Substitutions in a nanobody directed at flagellar protein FlgN

The target is flagellar protein FlgN from Eubacteriales.

Target sequence: MNQAHKALSSVYEQALAEARKLLQYAWDHYDEAACDDPERLTQILDGRDEIINTLAALDEQAALLQQGLSGNGQALPESLRALKGDVLKTLAAVKERDEAFAAVIRKSLEQLKSLTLKARDMKKLARFIGEVPQSGETIDYSR

Starting nanobody, numbered sequentially rather than by an antibody scheme: QVQLVESGGGLVQPGRSLRLSCAASGYDIEFSPLAWYRQAPGKQRELVASISVFMRKNYADSVKGRFTISRDNGKNTVYLQMNSLKPEDTAVYYCNVDGNEYWGQGTQVTVSS

A model of the two together, with the target as the first chain:
Amino acid sequence: MNQAHKALSSVYEQALAEARKLLQYAWDHYDEAACDDPERLTQILDGRDEIINTLAALDEQAALLQQGLSGNGQALPESLRALKGDVLKTLAAVKERDEAFAAVIRKSLEQLKSLTLKARDMKKLARFIGEVPQSGETIDYSR
Amino acid sequence: QVQLVESGGGLVQPGRSLRLSCAASGYDIEFSPLAWYRQAPGKQRELVASISVFMRKNYADSVKGRFTISRDNGKNTVYLQMNSLKPEDTAVYYCNVDGNEYWGQGTQVTVSS
């Protein structure tokens, strides 16, 4: 196994680990009770963003490493296809958790506005539930 | 030798849909980032849609909600589904693989009432 294939496999393994970390994060932290505390809710979304940013960097690394390999006509290992499939399956599960949490936030939005008049936290919430477009920093799970 | 062949363009009325295809040969698109660009006469080529290695999709603001990029690895083909077309979408559309020198010849999309 050459060094370039080892590097690409390592990036795919790290991407899978980060995707699983994001899924576990959603299970551990997406809590309806957090809607009673805007600071806690904002901290949850900030922690989510850190994991997504790491995954985005791994995505870029994978693209660069693949670019160096694709011109040689070499078949990529079946293990890379399996790893990619696991990443995508894991991110699909994250999307389901995100959608459920966004629904809870939307339902609580009028109560949250009543409890807090702090505009800084409302912008983060609105971005997560899809009311304000974000320039370029998150994984877009578009349909 | 790597070839990219775009197809599916044409003349359509505003509000209609088109699906562009880009078939790759000599290159495996499964693990590559893919993109669609467009160029209207007298304007610079602009990014329309891209899809990353881990299926992250990005769109120009002017096409969000109307256009969808996708891939079919079995056919080694990338697609651009274009709904609710507007005259402003009139351009030659190009696919691109690996964000580099591999470009197709382009397919003309004309949206005219």
């Amino acid at each position: 196994m050459n060094q370039a294939h080892k590097a690409l496999s390592s990036v795919y393994e790290q991407a899978l680990a980060e995707a699983r970390k994001l899924l576990q994060y959603a299970w551990d932290h997406y809590d309806e009770a957090a809607c009673d505390d805007p600071e806690r809710l904002t901290q949850i979304l900030d922690g989510r963003d850190e994991i997504i940013n790491t995954l985005a960097a791994l995505d870029e690394q994978a693209a660069l490493l693949q670019q160096g390999l694709s011109g040689n006509g070499q078949a990529l290992p079946e293990s890379l296809r399996a790893l990619k499939g696991d990443v995508l399956k894991t991110l699909a599960a994250v999307k389901e958790r995100d959608e459920a949490f966004a629904a809870v936030i939307r339902k609580s939005l009028e109560q949250l506005k009543s409890l807090t008049l702090k505009a800084r936290d409302m912008k983060k919430l609105a971005r997560f539930i899809g009311e304000v477009p974000q320039s370029g920093e998150t994984i877009d799970y578009s349909r | 030798q790597v070839q990219l062949v775009e197809s599916g363009g044409g003349l359509v009325q505003p509000g209609r849909s088109l699906r562009l295809s880009c078939a790759a040969s000599g290159y495996d698109i499964e693990f590559s980032p893919l993109a669609w660009y467009r160029q209207a006469p007298g304007k610079q080529r602009e990014l329309v849609a891209s899809i990353s290695v881990f299926m992250r999709k990005n769109y120009a603001d002017s096409v969000k909600g109307r256009f969808t990029i996708s891939r079919d690895n079995g056919k080694n083909t990338v697609y651009l589904q274009m709904n609710s077309l507007k005259p402003e979408d009139t351009a030659v559309y190009y696919c691109n693989v690996d964000g580099n020198e591999y470009w197709g010849q382009g397919t003309q999309v004309t949206v005219s009432s």

All structures and binding effects described here are computed predictions, not experimental measurements.

Trial 1. The starting design is the first reference, and because it has no reliably modelled position on FlgN, its contacts are unknown. Consider R56T in the binder's CDR2, which tends to worsen predicted binding. The variant cannot be placed reliably either, so no contact explains the cost of exchanging a long, charged side chain for a short, neutral one.

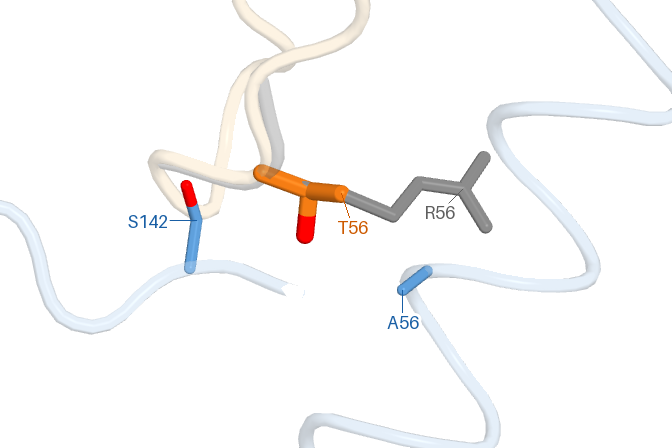
R56T is shown near target A56 and S142, with the reference overlaid on the variant's pose, the old side chain gray, the new one orange and target residues blue. The close-ups each come from a single predicted structure, whose polar contacts are dashed; some don't hold up in repeat predictions, and the text doesn't count them.

Trial 2. F31H+S52H+R56L alters CDR1 and CDR2 at positions with no known partners. If it is engineered into the binder, the target is expected to find it about as tight a partner as the reference, which stays in place. The variant does have a defined pose. Binder H31 rests against target R81, hydrogen bonds to K84 and makes a backbone hydrogen bond to Q66, while binder H52 and L56 both lie against target D59. Plausible contacts alone evidently do not ensure a gain.

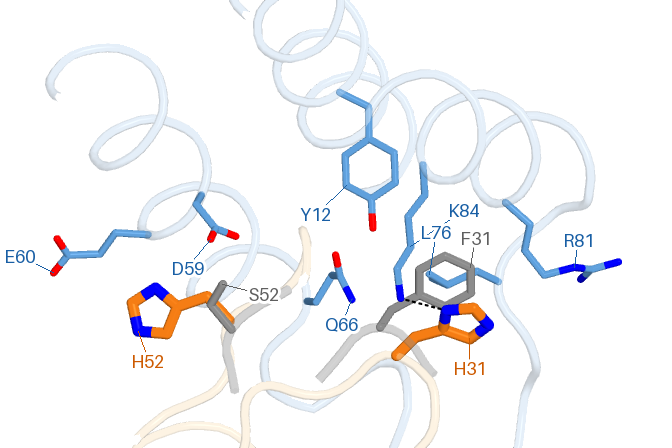
F31H and S52H are shown with target Y12, D59, Q66, R81 and K84.

Trial 3. It is F54Y+Y59R+D98E, at CDR2 and CDR3 positions of unknown contact, that is evaluated here, and the result is a looser predicted binder than the reference. No dependable pose emerges, and the loss cannot be assigned to any one substitution.

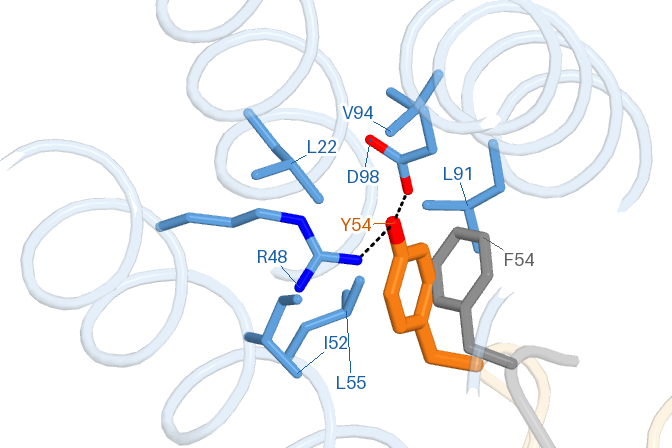
F54Y is shown with target L22, I52, L55, L91 and V94, the reference overlaid on the variant's pose.

Trial 4. V53P replaces a CDR2 valine whose partners are undefined. On evaluation, this binder is predicted to bind more weakly than the reference, and its placement remains uncertain. Proline restricts the backbone and removes an amide hydrogen, either of which might disturb the loop.

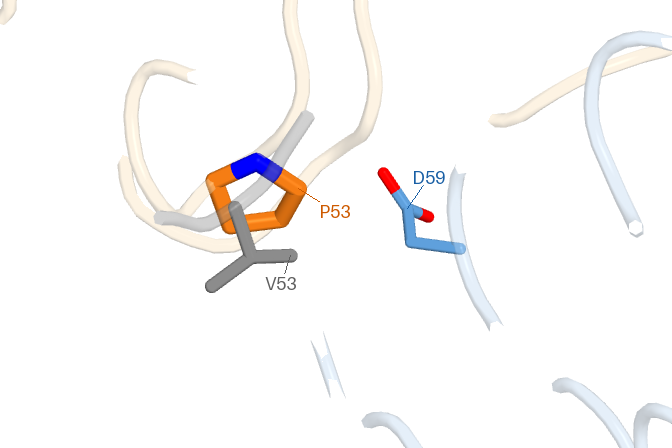
V53P is shown beside target D59, with the reference superimposed on the variant's pose.

Trial 5. Binder F31 has no assignable contacts in the reference. When it comes to F31W, modelled binding gets worse. The larger ring may be hard to accommodate, but there is no trustworthy pose to support that inference.

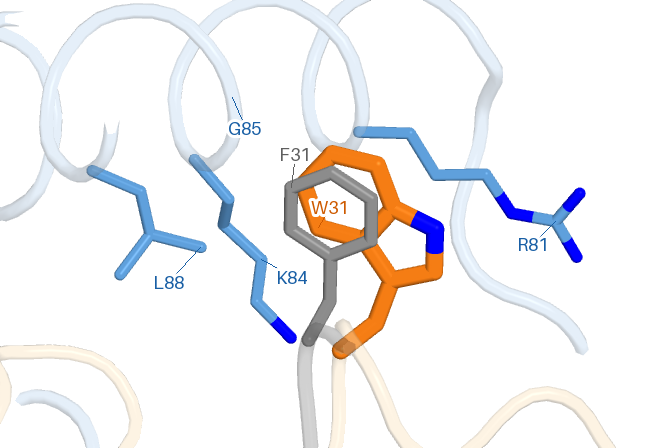
F31W is shown with target R81, K84, G85 and L88, the reference overlaid on the variant's pose.

Trial 6. M55G removes a CDR2 side chain whose neighbours on the target are unknown. For predicted binding, the substitution is harmful. The complex stays unresolved, so lost nonpolar surface and a more mobile loop are only possible explanations.

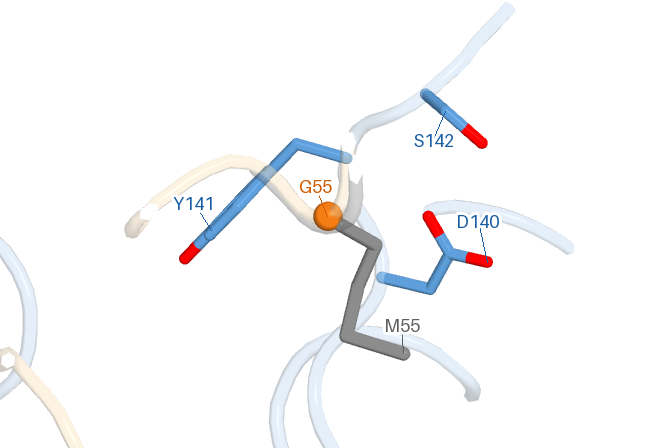
M55G is shown near target D140, Y141 and S142, with the reference superimposed on the variant's pose.

Trial 7. Binder F31, P33 and S52 likewise lack established partners. Consider F31G+P33I+S52G, which tends to weaken computed binding. Again no pose is dependable. Adding glycines while removing a proline may loosen CDR1 and CDR2, although the individual effects cannot be separated.

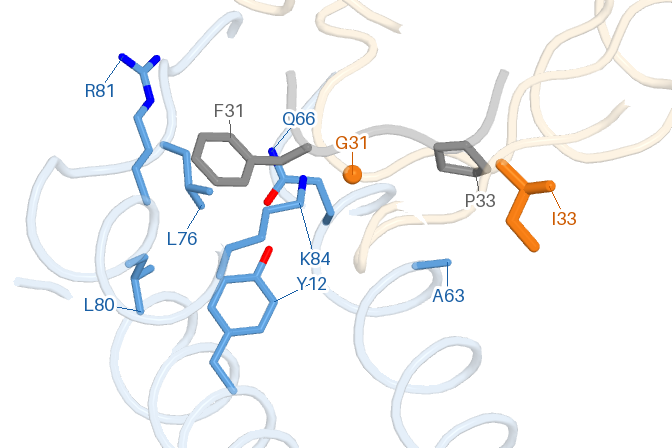
F31G and P33I are shown with target Y12, A63, Q66, L76, L80, R81 and K84.

Trial 8. Y27Q exchanges a CDR1 aromatic ring, of unknown contact, for a flexible amide. With it engineered in, the target is predicted to find the binder a far tighter partner, and the variant becomes the reference. The complex now has a defined pose, yet binder Q27 only grazes target S70. So slight a contact does not explain the gain, which may arise indirectly through the shape of the loop.

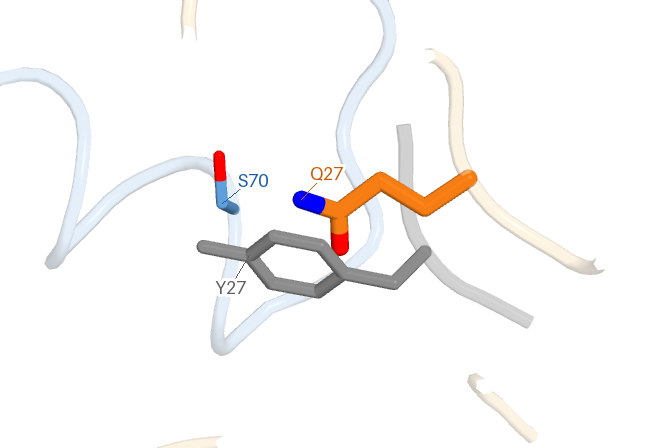
Y27Q is shown beside target S70.

Trial 9. Binder V53 lies against target Y12 and A63 and makes backbone hydrogen bonds to D59 and K84. It is V53I that is evaluated, and the result is modelled as a looser binder than the reference. I53 keeps target D59 and A63 and reaches A62, but gives up Y12 and K84. Elsewhere, binder R56 meets target A56, while binder E30 loses its salt bridge to target R81, and binder F31 and P33 part from target L80 and A63, respectively. The extra carbon probably crowds a close-fitting site and shifts the neighbouring CDR1.

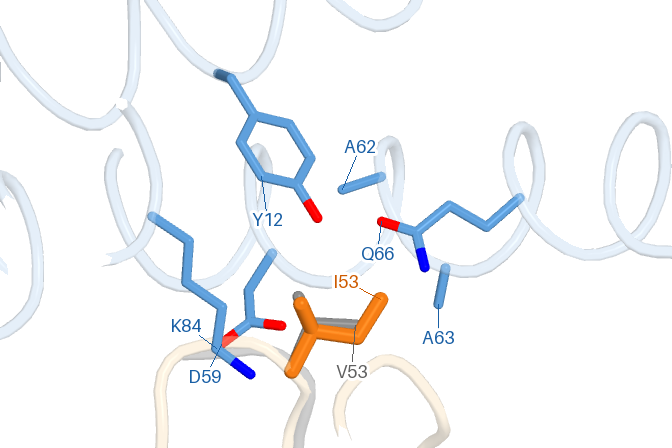
V53I is shown with target Y12, D59, A62, A63, Q66 and K84.

Trial 10. V53Q puts a polar side chain in place of the same valine, next to target Y12 and A63. On evaluation, this binder is expected to bind far more weakly than the reference. It can no longer be placed with confidence. Glutamine is probably both too long and too polar for a site that appears to suit a compact hydrophobic group.

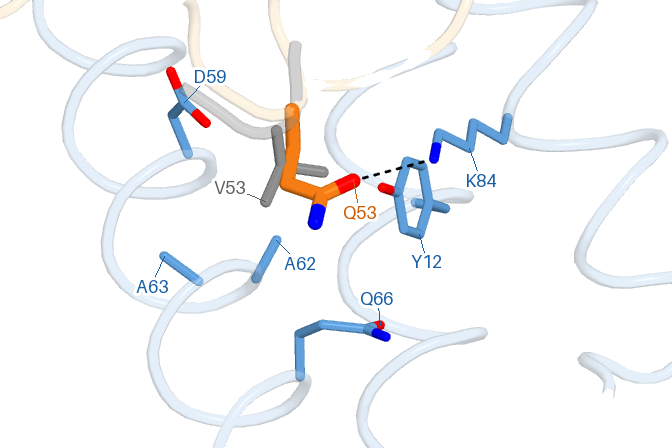
V53Q is shown among target Y12, D59, A62, A63, Q66 and K84.

Trial 11. Binder F54 nestles against target Y12, A15, D59 and V87, with a backbone hydrogen bond to D59. When it comes to F54I, predicted binding gets much worse, and the defined pose is lost. Hydrophobicity alone seems insufficient, perhaps because a smaller, branched side chain cannot span the helical surface that the flat ring covers.

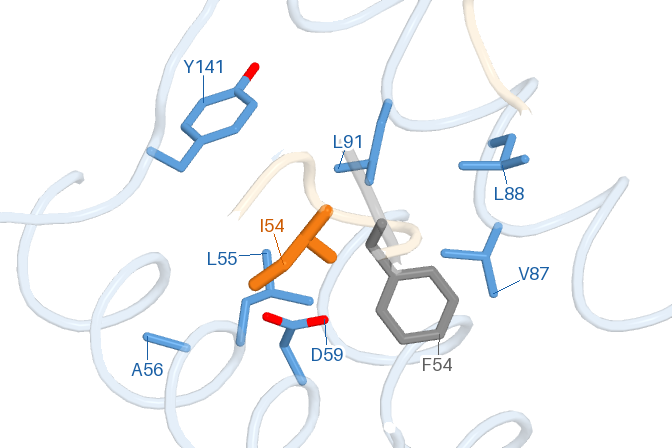
F54I is shown with target L55, D59, V87, L88, L91 and Y141.

Trial 12. F31M replaces a ring that touches target Y12, L76, L80, R81 and K84, at a position with a backbone hydrogen bond to Q66. For computed binding, the substitution is highly beneficial, and it joins Y27Q in the reference. M31 retains all of these partners, although binder P33 loses touch with target A63. The contacts alone therefore do not explain the gain. A flexible thioether may fit among the leucines and the long basic side chains more easily than a rigid ring, in keeping with the earlier loss from tryptophan.

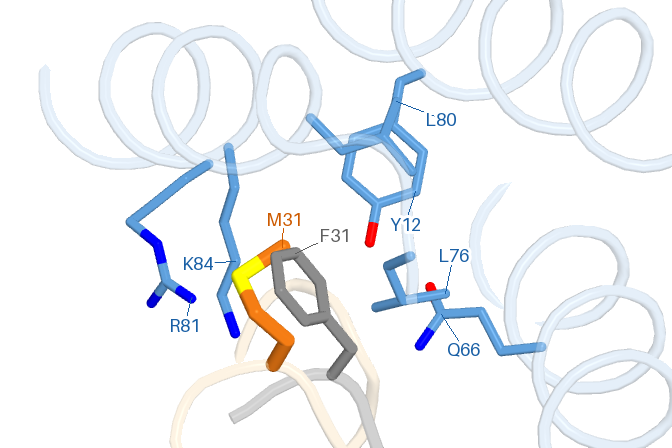
F31M is shown with target Y12, Q66, L76, L80, R81 and K84.

Trial 13. Binder M31 now occupies that site among target Y12, L76, L80, R81 and K84. Consider M31T, which tends to worsen predicted binding greatly. T31 keeps only its contact with target L76 and the backbone bond to Q66, and binder D28 and E30 both lose their salt bridges to target R81. Threonine is probably too short to fill the site and hold the acidic part of CDR1 in position.

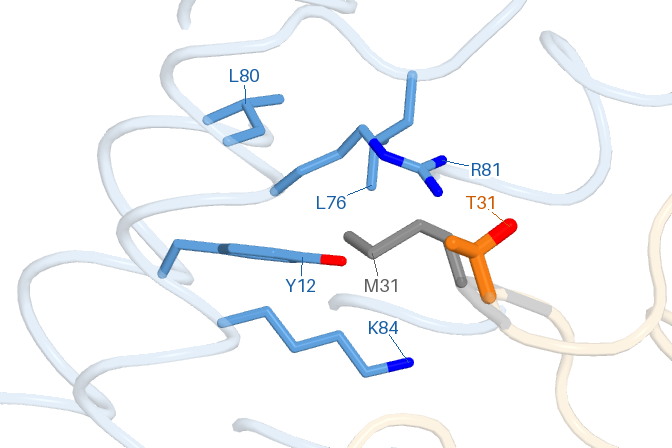
M31T is shown among target Y12, L76, L80, R81 and K84.

Trial 14. Binder Q27 has no lasting target contact, while in CDR3, G99 brushes target Q67 and Y102 hydrogen bonds to the backbone of target S70. If Q27Y+G99R+Y102T is engineered in, the target is predicted to find the binder a tighter partner, and all three substitutions pass into the reference. R99 forms a salt bridge with target E60, lies along Q67 and makes a backbone hydrogen bond to it. Y27 only skims target S70, T102 has no steady partner, and binder F54 loses a contact with target K84. The arginine offers a plausible explanation, but no variant isolates it. The return of Y27 shows that glutamine there is not essential in this background.

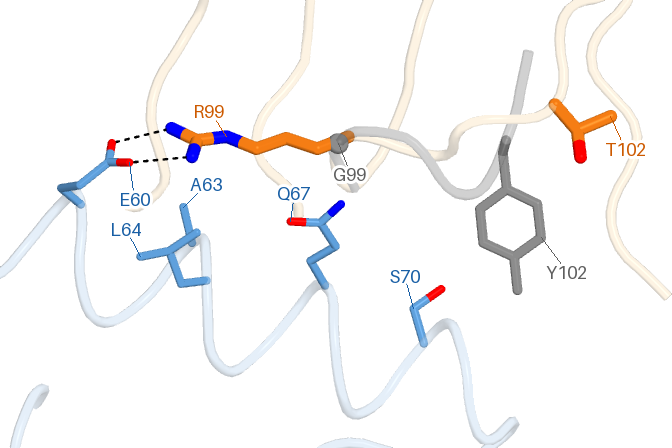
G99R and Y102T are shown with target E60, A63, L64, Q67 and S70.

Trial 15. Binder Y27 and S32 make glancing contact with target S70 and Q66, respectively, and binder Y59 has no steady partner. It is Y27M+S32T+Y59F that is evaluated, and the result is a looser predicted binder than the reference. The new residues remain just as peripheral, but binder D98 and R99 no longer pack against target S70 and Q67, respectively. An indirect disturbance of CDR3 seems likely, though the substitution responsible is unknown.

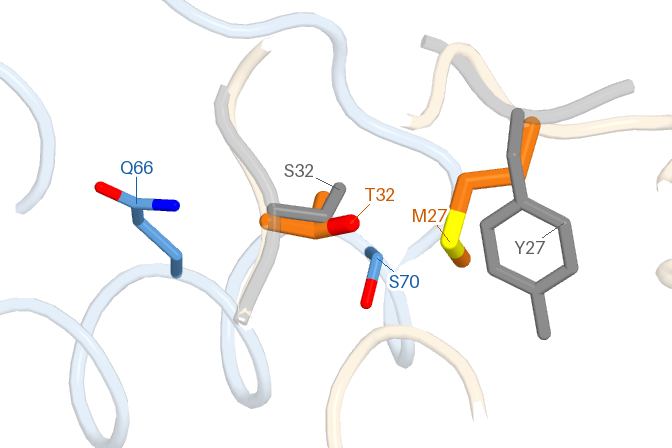
S32T and Y27M are shown with target Q66 and S70.

Trial 16. D98H replaces a CDR3 aspartate that rests against target S70. On evaluation, this binder is computed to bind more weakly than the reference. H98 touches target A63 instead, which suggests that the bulkier ring settles elsewhere without making up for the aspartate's fit or charge.

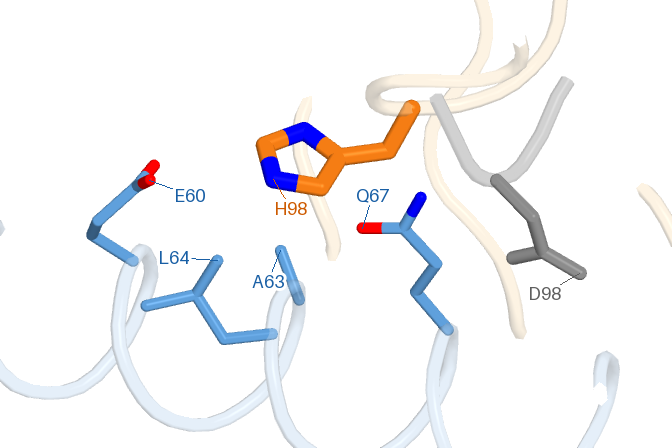
D98H is shown with target E60, A63, L64 and Q67, the reference overlaid on the variant's pose.

The best design overall is the reference established in trial 14. With position 27 restored to tyrosine, it differs from the start by F31M+G99R+Y102T. Its predicted binding is far better than that of the starting design, and its interface is modelled with confidence.

Final sequence: QVQLVESGGGLVQPGRSLRLSCAASGYDIEMSPLAWYRQAPGKQRELVASISVFMRKNYADSVKGRFTISRDNGKNTVYLQMNSLKPEDTAVYYCNVDRNETWGQGTQVTVSS

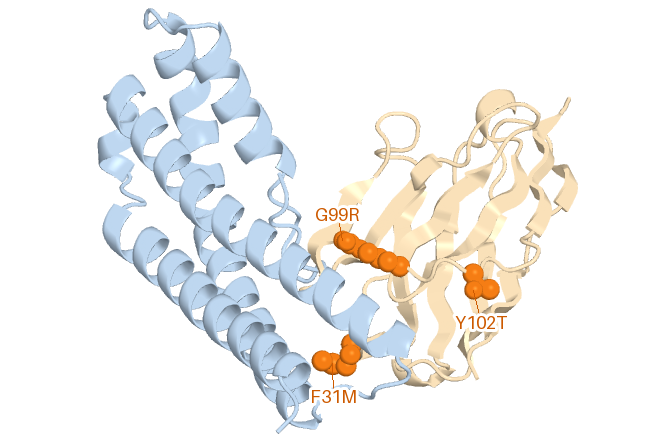
The whole final complex is shown with the target pale blue, the binder pale orange and the side chains that differ from the start as orange spheres.

The predictions favor a binder that meets the FlgN helices with closely fitted nonpolar side chains. These are a flexible methionine at 31, a compact valine at 53 and an aromatic phenylalanine at 54, all touching target Y12 and supported by backbone hydrogen bonds to D59, Q66 and K84. Binder M55 extends this patch to target L88, and binder R56 lies against target Y141 and S142.

Around this core, the favored design pairs opposite charges, with binder D28 and E30 facing target R81 and binder R99 facing target E60, although none of these pairs is tested alone. Binder S52 hydrogen bonds to target D59, and binder D98 meets target S70. Binder R71, in the framework, sits near the like charge of target K84, a possible but untested liability.

The predictions argue against a short polar residue or a large ring at binder position 31, against proline or a longer side chain at 53, and against isoleucine in place of the ring at 54. They also disfavor histidine at 98 and, in the starting background, glycine at 55 and threonine at 56. Within the core, they reward side chains of matching size and shape over hydrophobicity alone.